Fitting an antibody to the charged face of a bacterial cold-shock protein

The site on this bacterial cold-shock protein mixes opposite charges in a small space. One loop carries a run of arginines, another has acidic residues beside a lysine, and aromatic rings lie nearby. Charged groups are comfortable in water, so a binder that covers them has to repay the lost hydration with well-placed partners while also fitting the rings.

The target sequence is: MAVGIVKWFNDEKGWGFIKQEAGPDVFVHYSQISGDGRRRLIENETVEFEIKEGPKGLQAINVVRGEAS

The starting binder is an antibody Fv: VH: EVQLQQFGAELVKPGASVKISCKASGYTFTSFYIDWVKQSHGKSLEWIGDIDAGDSGIVYNQKFKGKATLTVDKSSSTAYMELRSLTSEDTAIYYCARKKEFSLDHWGQGTSVTVSS VL: DIVMTQSPSSLSVSAGEKVTMSCKSSQSLFDIFNGKNEVAWYQQKPGQPPKLLISGASTRESGVPDRFTGSGSGTDFTLTISSVQAEDLAVYYCQNALELPLTFGAGTKLELK

Folding the sequences together gives this model.
């Protein structure tokens, strides 16, 4: 389980990057964001996630959005 | 049961503005986008844009930027769309819909906007 | 913007017949990150709003009868109704569900003889 800050998220494409406290930026796709509703992240939002190897490098899975800003 | 309630008709004059509403119930309003879709008679469906009911973030279809303005009122679980500078080309049925991922899984009944000459 | 092209524009069939309609996109709708072809199909009966039938090219929404089958991949997609019922009279739309803006085909109108 890792914690990071959303670096940016493209609402049109449904993906972006999470900045970790230590380590490389981690790719996040909307399909990995927990919940049934809309799946987007907001720049500077805190998230919890797991890291796996994905098709284009490290990818976040089981992403849980933090508190609402 | 998920429901999106719209009112049926608006008759407006050219150059005026109209604001139409979409009241949501049966789910957590702030967890979903509300999308707006235009359907002109004899034409296909056109996506206008969406609004995140939780943080009010909006994406407009470029075609409707400057024509449509999307807002939400969280306390009443209601989404609004204002159309400005109305012309006969704006005559259509306007739907609100709940977005799940990139599909629209529940739709309102539509509001018919008629711009009289 | 992704262009969705549907054919035919209309079909006239008898109840109980099999119907197939086509939807083609101007670019691949395969999402490599979730392994799905991001296409949705909608049914719009006269005087009603559209209703979501199929998402992810082939996943039926809850309450949609088994006779509705979505298939296809890449840029070529098909909606099939295995045995048309009287209540299936509608216009059917496909939608790009890969990215914004959401875009729709022009529809296929199903008429019953």
């Amino acid at each position: 389980m890792a914690v990071g800050i959303v670096k940016w998220f493209n609402d049109e494409k449904g993906w972006g990057f999470i900045k970790q406290e230590a380590g490389p930026d981690v790719f996040v796709h909307y399909s990995q964001i927990s919940g049934d509703g809309r799946r987007r992240l907001i720049e500077n939002e805190t998230v919890e996630f797991e890291i796996k190897e994905g098709p284009k490098g490290l990818q976040a899975i089981n992403v849980v959005r933090g508190e609402a800003s | 049961e998920v429901q999106l309630q719209q009112f049926g008709a608006e008759l407006v004059k050219p150059g005026a503005s109209v604001k139409i509403s979409c009241k949501a119930s049966g789910y957590t309003f702030t967890s979903f986008y509300i999308d707006w879709v235009k359907q002109s008679h004899g034409k296909s469906l056109e996506w206008i844009g969406d609004i995140d009911a939780g943080d009010s973030g909006i994406v407009y279809n470029q075609k409707f930027k400057g024509k449509a303005t999307l807002t939400v009122d969280k306390s009443s679980s209601t989404a609004y769309m204002e159309l400005r500078s109305l012309t006969s080309e704006d005559t259509a049925i306007y739907y609100c819909a709940r977005k799940k991922e990139f599909s629209l899984d529940h739709w309102g009944q539509g509001t018919s906007v008629t711009v009289s000459s | 913007d992704i262009v969705m092209t549907q054919s035919p524009s209309s079909l006239s069939v008898s109840a109980g017949e099999k119907v197939t309609m086509s939807c083609k996109s101007s670019q691949s709708l395969f999402d490599i990150f979730n392994g799905k072809n991001e296409v949705a199909w909608y049914q719009q009966k006269p005087g009603q709003p559209p209703k979501l039938l199929i998402s992810g090219a082939s996943t039926r929404e809850s309450g949609v009868p088994d006779r509705f089958t979505g298939s296809g991949s890449g840029t070529d997609f098909t909606l099939t109704i295995s045995s048309v019922q009287a209540e299936d009279l509608a216009v059917y739309y496909c939608q790009n569900a890969l990215e914004l803006p959401l875009t729709f085909g022009a529809g296929t109108k199903l008429e019953l003889k």

Residues are numbered sequentially along each chain, not by an antibody scheme. Binder residues carry HC for the heavy chain or LC for the light chain, and residues without a prefix belong to the target. All structures and effects here come from computational prediction, judged at the binding interface, and none is measured. Each variant is built from and compared with the reference, the best design up to that point.

How does HC E101D change predicted affinity for the target? It probably raises it, and this variant becomes the reference. In CDR-H3, both glutamate and aspartate lie against Y30 and form a salt bridge with R39. Elsewhere, HC V59 gains contact with E12. The shorter side chain may hold the same charge with less freedom to move, though the contacts alone do not explain the gain.

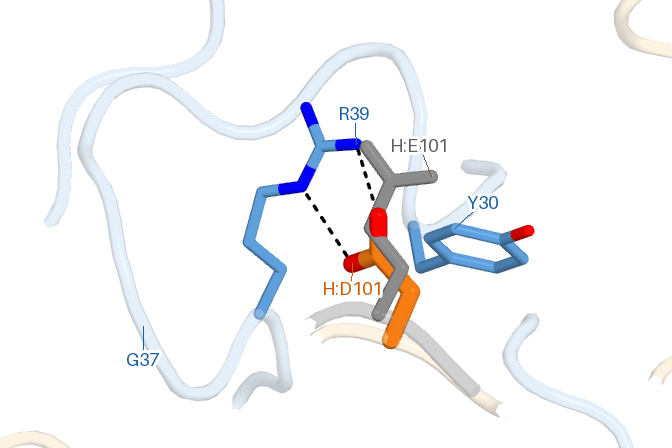
HC E101D is shown with target Y30, G37 and R39, with the old side chain gray, the new one orange and target residues blue. In every panel, a dashed line is a polar contact in that particular model; the discussion ignores those that don't recur across predictions.

Is the HC F32Y variant predicted to bind more weakly than the reference, or more strongly? Probably neither, so the reference stays. Either ring in this CDR-H1 position rests against G37, and the added hydroxyl finds no evident partner.

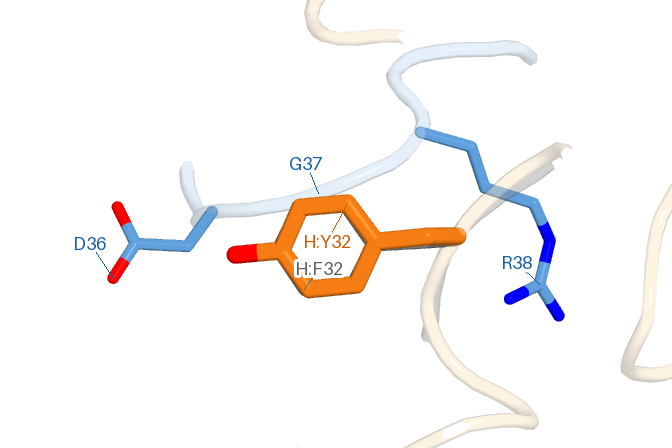
HC F32Y is shown with target D36, G37 and R38.

How should HC K100Y/F102W rank in predicted binding? Below the reference. In CDR-H3, HC Y100 touches D36 and G37 but gives up the lysine's salt bridge with D36. HC W102 leaves the phenylalanine's place against E12, G14 and Y30 and sits by R38 and R40. Neighbors rearrange too, with HC D50 replacing HC D52 as a partner for R40. Either the lost charge pair or the displaced ring could be responsible.

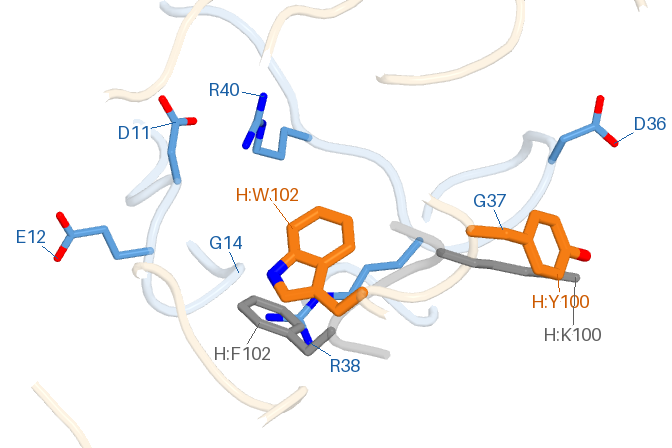
HC F102W and HC K100Y are shown with target E12, G14, D36, G37, R38 and R40.

Is there any binding penalty from HC G57K/K99R? None is predicted; it is a bonus, and both changes enter the reference. The glycine in CDR-H2 has no lasting contact, whereas HC K57 forms a salt bridge with D11 and lies along R40, despite their like charges. Position HC 99 stays clear of the target with either residue. The new bridge plausibly outweighs a few lost contacts, including a hydrogen bond from HC Y33 to R40, but the two changes are not tested separately.

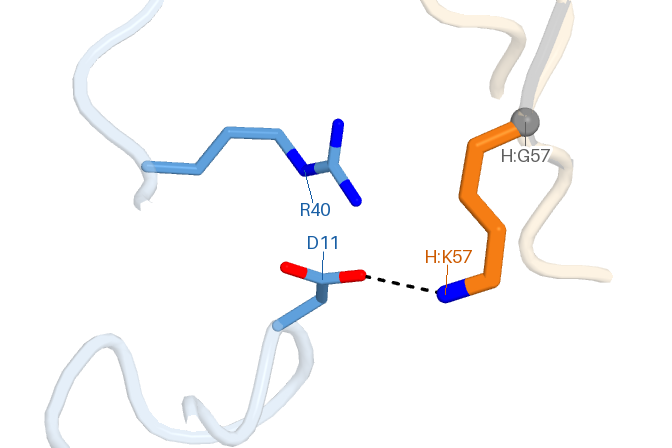
HC G57K is shown with target D11 and R40.

True or false: the HC Y33G/G54R variant and the reference are expected to bind about equally? False; the variant is predicted to bind better and becomes the reference. Removing the CDR-H1 tyrosine takes a ring away from R38 and R40. R38 now pairs with HC D50 and meets HC R99, which suggests that the vacancy lets it settle differently. In CDR-H2, where glycine only grazes R38, HC R54 reaches I42 and forms a salt bridge with E45, although it comes near the positive R40 and R65. Either change, or both, may supply the gain.

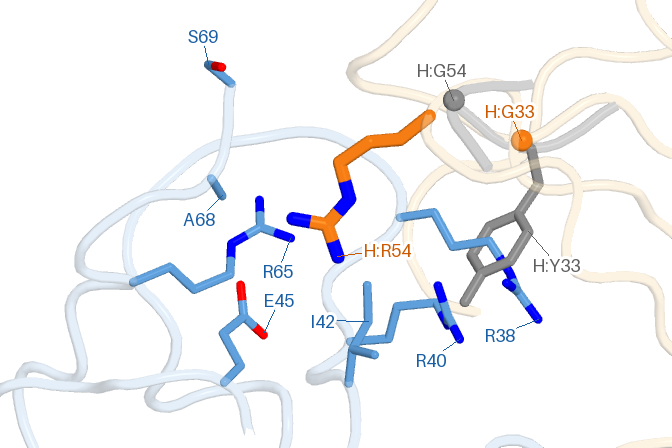
HC G54R and HC Y33G are shown with target R38, R40, I42, E45 and R65.

Does LC N34D strengthen, weaken or preserve binding? It preserves it, by the computed estimate, and is not kept here. Asparagine and aspartate are nearly the same shape, and both touch H29 from CDR-L1. The added charge makes no new salt bridge.

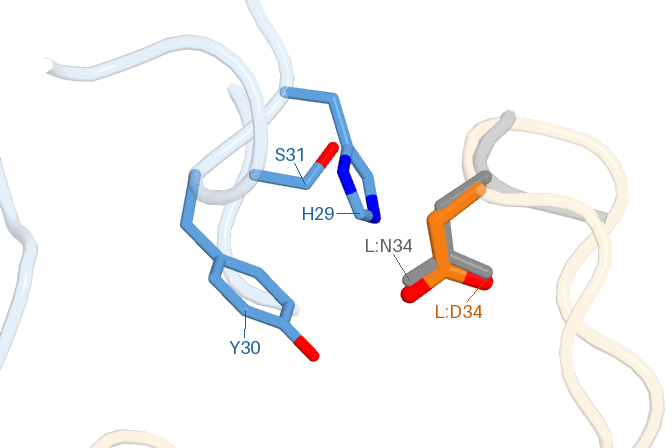
LC N34D is shown with target H29, Y30 and S31.

What do HC A53P/V59E/S103T and LC N34D together do to computed affinity? They probably raise it, and all four are carried forward. In CDR-H2, HC V59 only skims D11, E12 and R38, while HC E59 sits against D11, close to the like charges of both D11 and E12. Positions HC 53 and HC 103 make no lasting target contact before or after, and LC D34 still touches H29. HC F102 picks up contact with E12. Since LC N34D is neutral alone, the heavy-chain changes are likelier contributors, perhaps through loop shape, but the contacts offer no clear explanation.

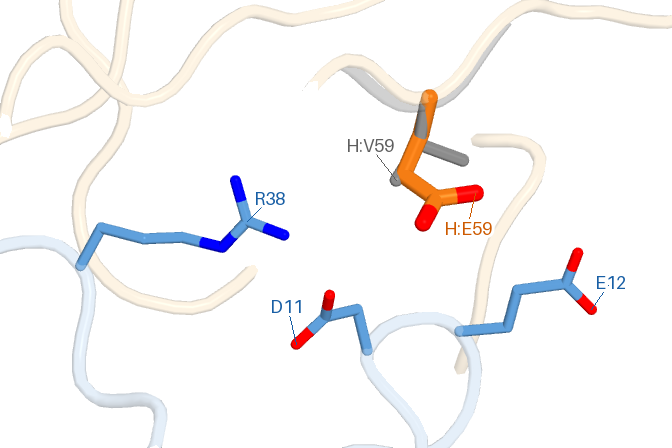
HC V59E is shown with target D11, E12 and R38.

Is the variant with HC S31Q/D55Q/R99W and LC L100T expected to bind more weakly or more strongly? Much more weakly, most likely. HC Q31 keeps the main-chain bond with R38 and adds a hydrogen bond to the backbone of D36, and HC W99 touches R40 as well as R38. However, HC Q55 loses the aspartate's salt bridge with R40, and LC T100 in CDR-L3 keeps its backbone bond with E12 without the leucine's packing. CDR-H3 also loses its hold on G37. The new contacts appear not to repay these losses, though no one change can be blamed.

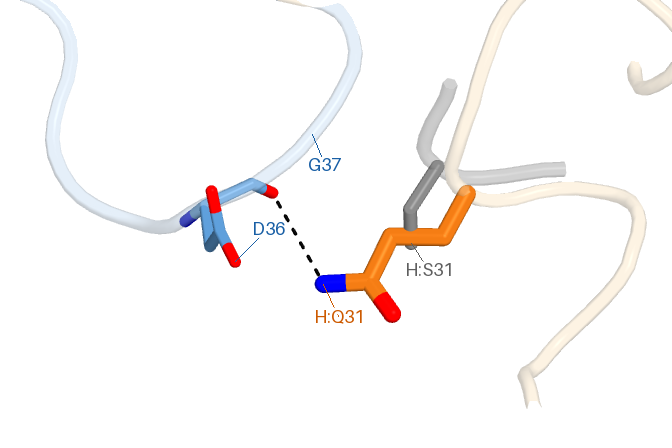
HC S31Q is shown with target D36 and G37.

Where should HC D101N rank in modelled binding? Below the reference. Asparagine keeps the contact with Y30 and the backbone bond with G37. But the salt bridge with R39 and the bond to that residue's backbone give way to a neutral hydrogen bond with the arginine. Because the shape hardly changes, the negative charge is probably what is missed.

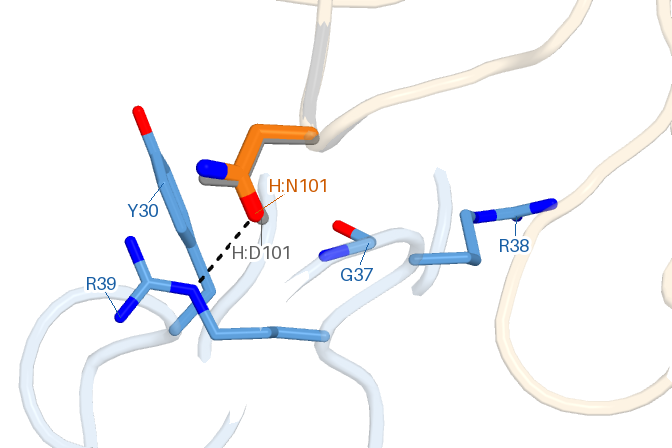
HC D101N is shown with target Y30, G37, R38 and R39.

Is there any cost to binding from HC F102W with LC D31E/F33Y/L98I? Yes, a predicted penalty. This time HC W102 stays by E12, G14 and Y30, adding contact with K13 and a hydrogen bond to Y30. LC E31 keeps the bond to H29, and LC I98, like the leucine, only brushes K13. LC Y33 stays against F27, H29 and P55, trades K56 for Q59, and bonds through its backbone to Q32. Meanwhile LC D34 leaves H29, and LC E38 loses its hydrogen bond to Y30. The larger side chains may disturb the fit around H29 and Y30.

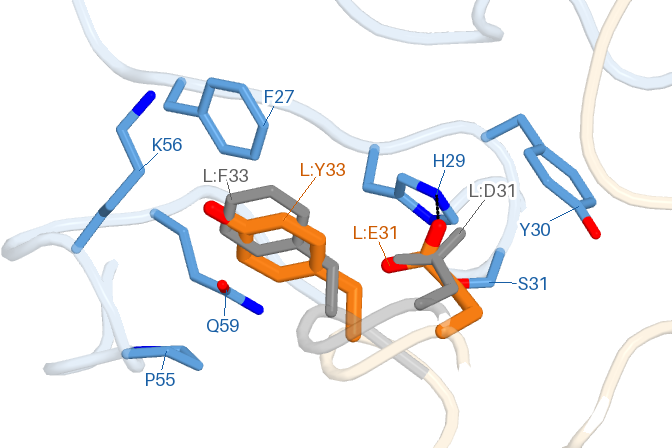
LC F33Y and LC D31E are shown with target F27, H29, Y30, P55, K56 and Q59.

True or false: HC D101Q is expected to bind about as well as the reference? False; it is predicted to bind far worse. Glutamine still touches Y30 and lies against R39, but the salt bridge and the hydrogen bonds to the G37 and R39 backbone are gone. Aspartate outranks glutamate, and asparagine costs less than glutamine, so this position seems to reward shortness as well as negative charge. Glutamine has neither.

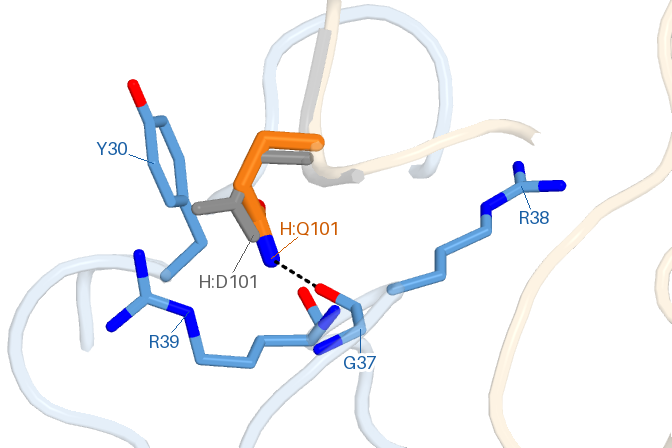
HC D101Q is shown with target Y30, G37, R38 and R39.

Do HC P53A/K57G/D101E and LC V39L strengthen, weaken or preserve modelled binding? They weaken it greatly, by this estimate. The heavy-chain changes all restore starting residues. HC G57 loses the bridge to D11 and the contact with R40. HC E101 keeps the salt bridge with R39 but not the bond to its backbone. Positions HC 53 and LC 39 remain out of steady contact, while HC R54 slips off I42. The result agrees with the earlier gains at HC 57 and HC 101 without apportioning the loss.

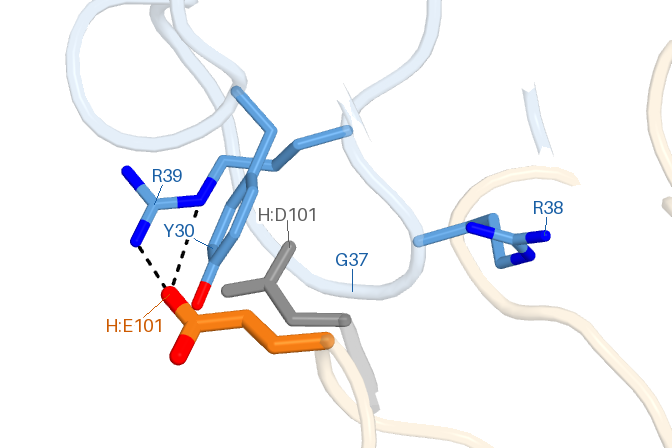
HC D101E is shown with target Y30, G37, R38 and R39.

How does HC G33Y/E59V affect predicted affinity? It probably lowers it sharply. Both changes restore starting residues. The tyrosine again lies against R38 and R40, and R38 switches from HC D50 to HC D52. HC R54 loses both I42 and its bridge with E45. HC V59 escapes the like charges of D11 and E12 but scarcely reaches either residue. The ring may obstruct the arrangement that CDR-H2 has adopted, although the valine could share the blame.

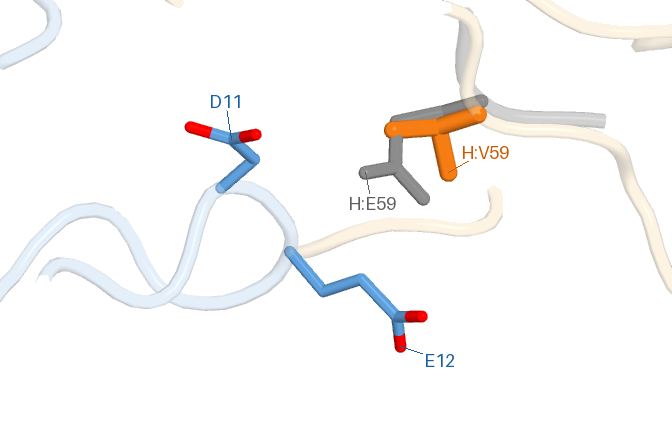
HC E59V is shown with target D11 and E12.

Is the variant with HC S31P/R54T/D55L and LC D34I predicted to be a weaker or a stronger binder? Weaker, most likely. HC P31 keeps the backbone bond with R38, and LC I34 still touches H29. HC T54, however, loses the arginine's contacts with R40, I42 and E45, and HC L55 keeps I42 but cannot form a salt bridge with R40. HC E59 moves from D11 to pair with R38 and R40, which apparently does not make up for the losses in CDR-H2.

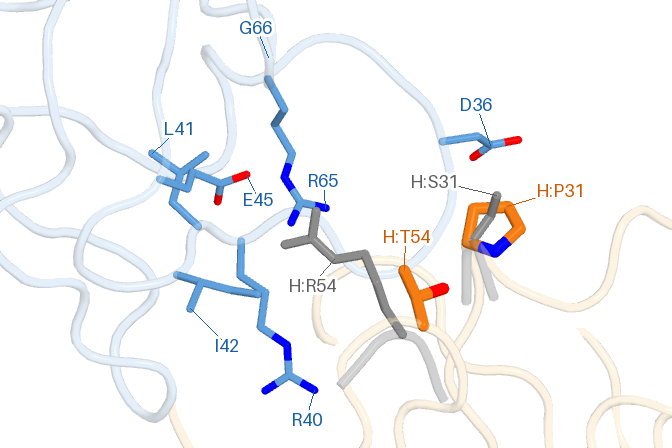
HC R54T and HC S31P are shown with target D36, R40, I42, E45 and R65.

How should HC R54Y rank in predicted binding? Level with the reference, which keeps its arginine. Tyrosine gives up the E45 salt bridge and the hydrogen bond to the R40 backbone. In return it avoids the like charges of R40 and R65 and lies against I42 and R65. These effects may cancel. The bridge is evidently dispensable, and what the two residues share is enough size to reach I42.

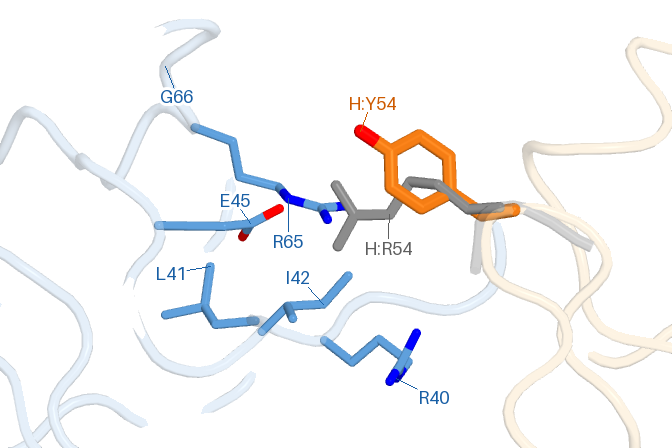
HC R54Y is shown with target R40, I42, E45 and R65.

Is there any binding penalty from HC F102L? Yes, a large one is predicted. Phenylalanine lies against E12, G14 and Y30, whereas leucine makes only glancing contact with Y30. Hydrophobicity alone seems insufficient here, and a broad, flat ring probably spans these residues better.

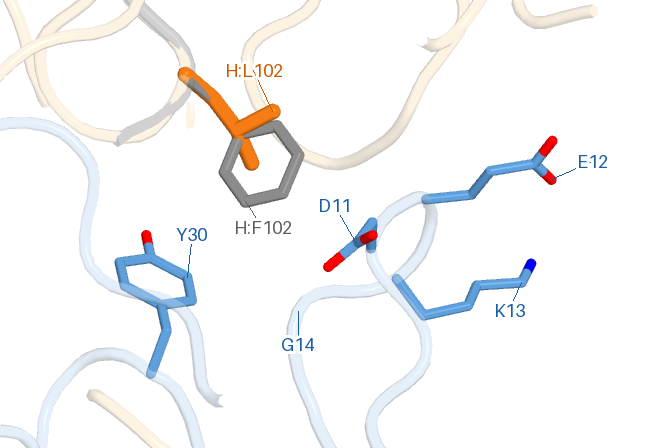
HC F102L is shown with target E12, G14 and Y30.

True or false: HC R99Y/F102H and the reference are predicted to bind about equally? False; the variant is expected to bind far worse. HC Y99 keeps contact with R38 and removes a like-charge pairing. The smaller, polar HC H102 forms a hydrogen bond to the E12 backbone but loses the packing against E12, G14 and Y30. Next door, HC D101 loses its bonds to the G37 and R39 backbone. The leucine result makes HC 102 the likelier cause, though HC 99 cannot be excluded.

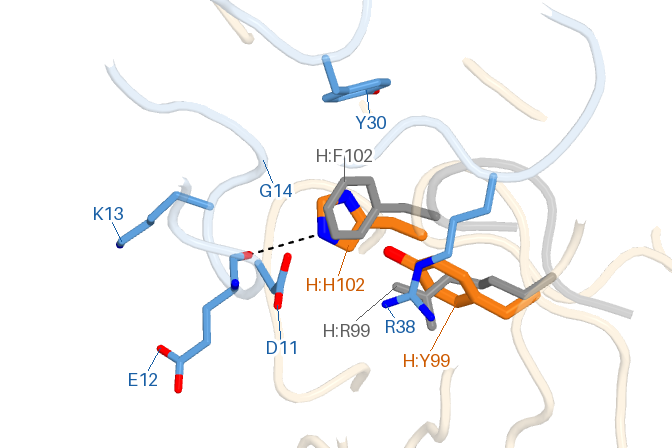
HC F102H and HC R99Y are shown with target E12, G14, Y30 and R38.

Do HC S31Y/K57N/D101H and LC L100R strengthen, weaken or preserve computed binding? They weaken it greatly, by this estimate. The predicted arrangement of the complex is too uncertain for new contacts to be described. In the reference, these positions supply backbone bonds with R38 and E12 and salt bridges with D11 and R39. Removing the charged partners for those bridges is a plausible cause, but remains a guess.

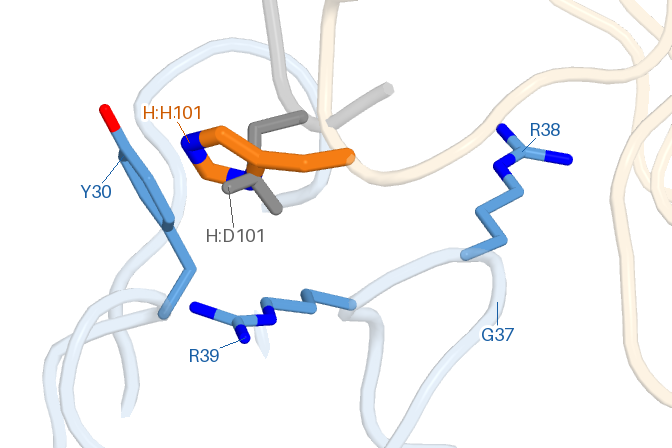
HC D101H is shown with target Y30, G37, R38 and R39.

The best design overall carries HC Y33G/A53P/G54R/G57K/V59E/K99R/E101D/S103T and LC N34D. It is predicted to bind far better than the starting design, and its interface is modelled with confidence.

Its sequence is: VH: EVQLQQFGAELVKPGASVKISCKASGYTFTSFGIDWVKQSHGKSLEWIGDIDPRDSKIEYNQKFKGKATLTVDKSSSTAYMELRSLTSEDTAIYYCARRKDFTLDHWGQGTSVTVSS VL: DIVMTQSPSSLSVSAGEKVTMSCKSSQSLFDIFDGKNEVAWYQQKPGQPPKLLISGASTRESGVPDRFTGSGSGTDFTLTISSVQAEDLAVYYCQNALELPLTFGAGTKLELK

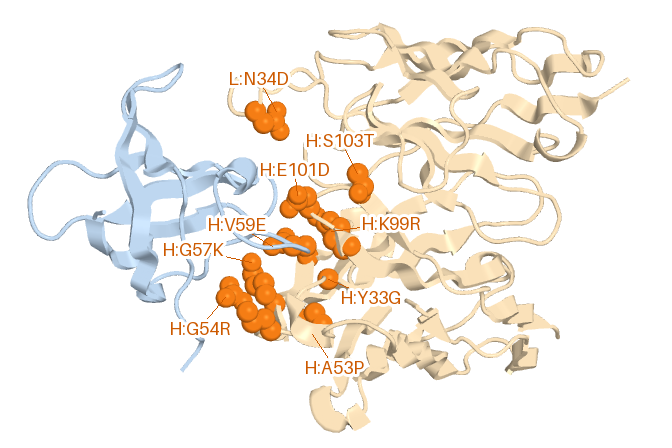
The final complex is shown with the target pale blue, the binder pale orange and the side chains that differ from the start as orange spheres.

The predictions favor a binder anchored by two neighboring CDR-H3 residues: a short, negative aspartate at HC 101 facing R39, and phenylalanine at HC 102 against E12, G14 and Y30. Single changes support both choices. With less certainty, they favor acids at HC 50, HC 52 and HC 55 for R38 and R40, room at HC 33, and lysines at HC 57 and HC 100 for D11 and D36. HC 54 accepts a large side chain that reaches I42, either arginine or tyrosine. The best design also keeps LC D31, LC F33 and LC E38 around H29 and Y30, and LC E99 and LC L100 against K13 and E12. Small chemical differences at HC 32 and LC 34 matter little.

The predictions argue against lengthening or neutralizing HC 101 and against leucine at HC 102. Tryptophan or histidine at HC 102, and neutral residues at HC 55, appear only in combinations that rank lower. Nearby like charges need not rule out a design, and extra contacts are no guarantee of better predicted binding when they come at the expense of established ones.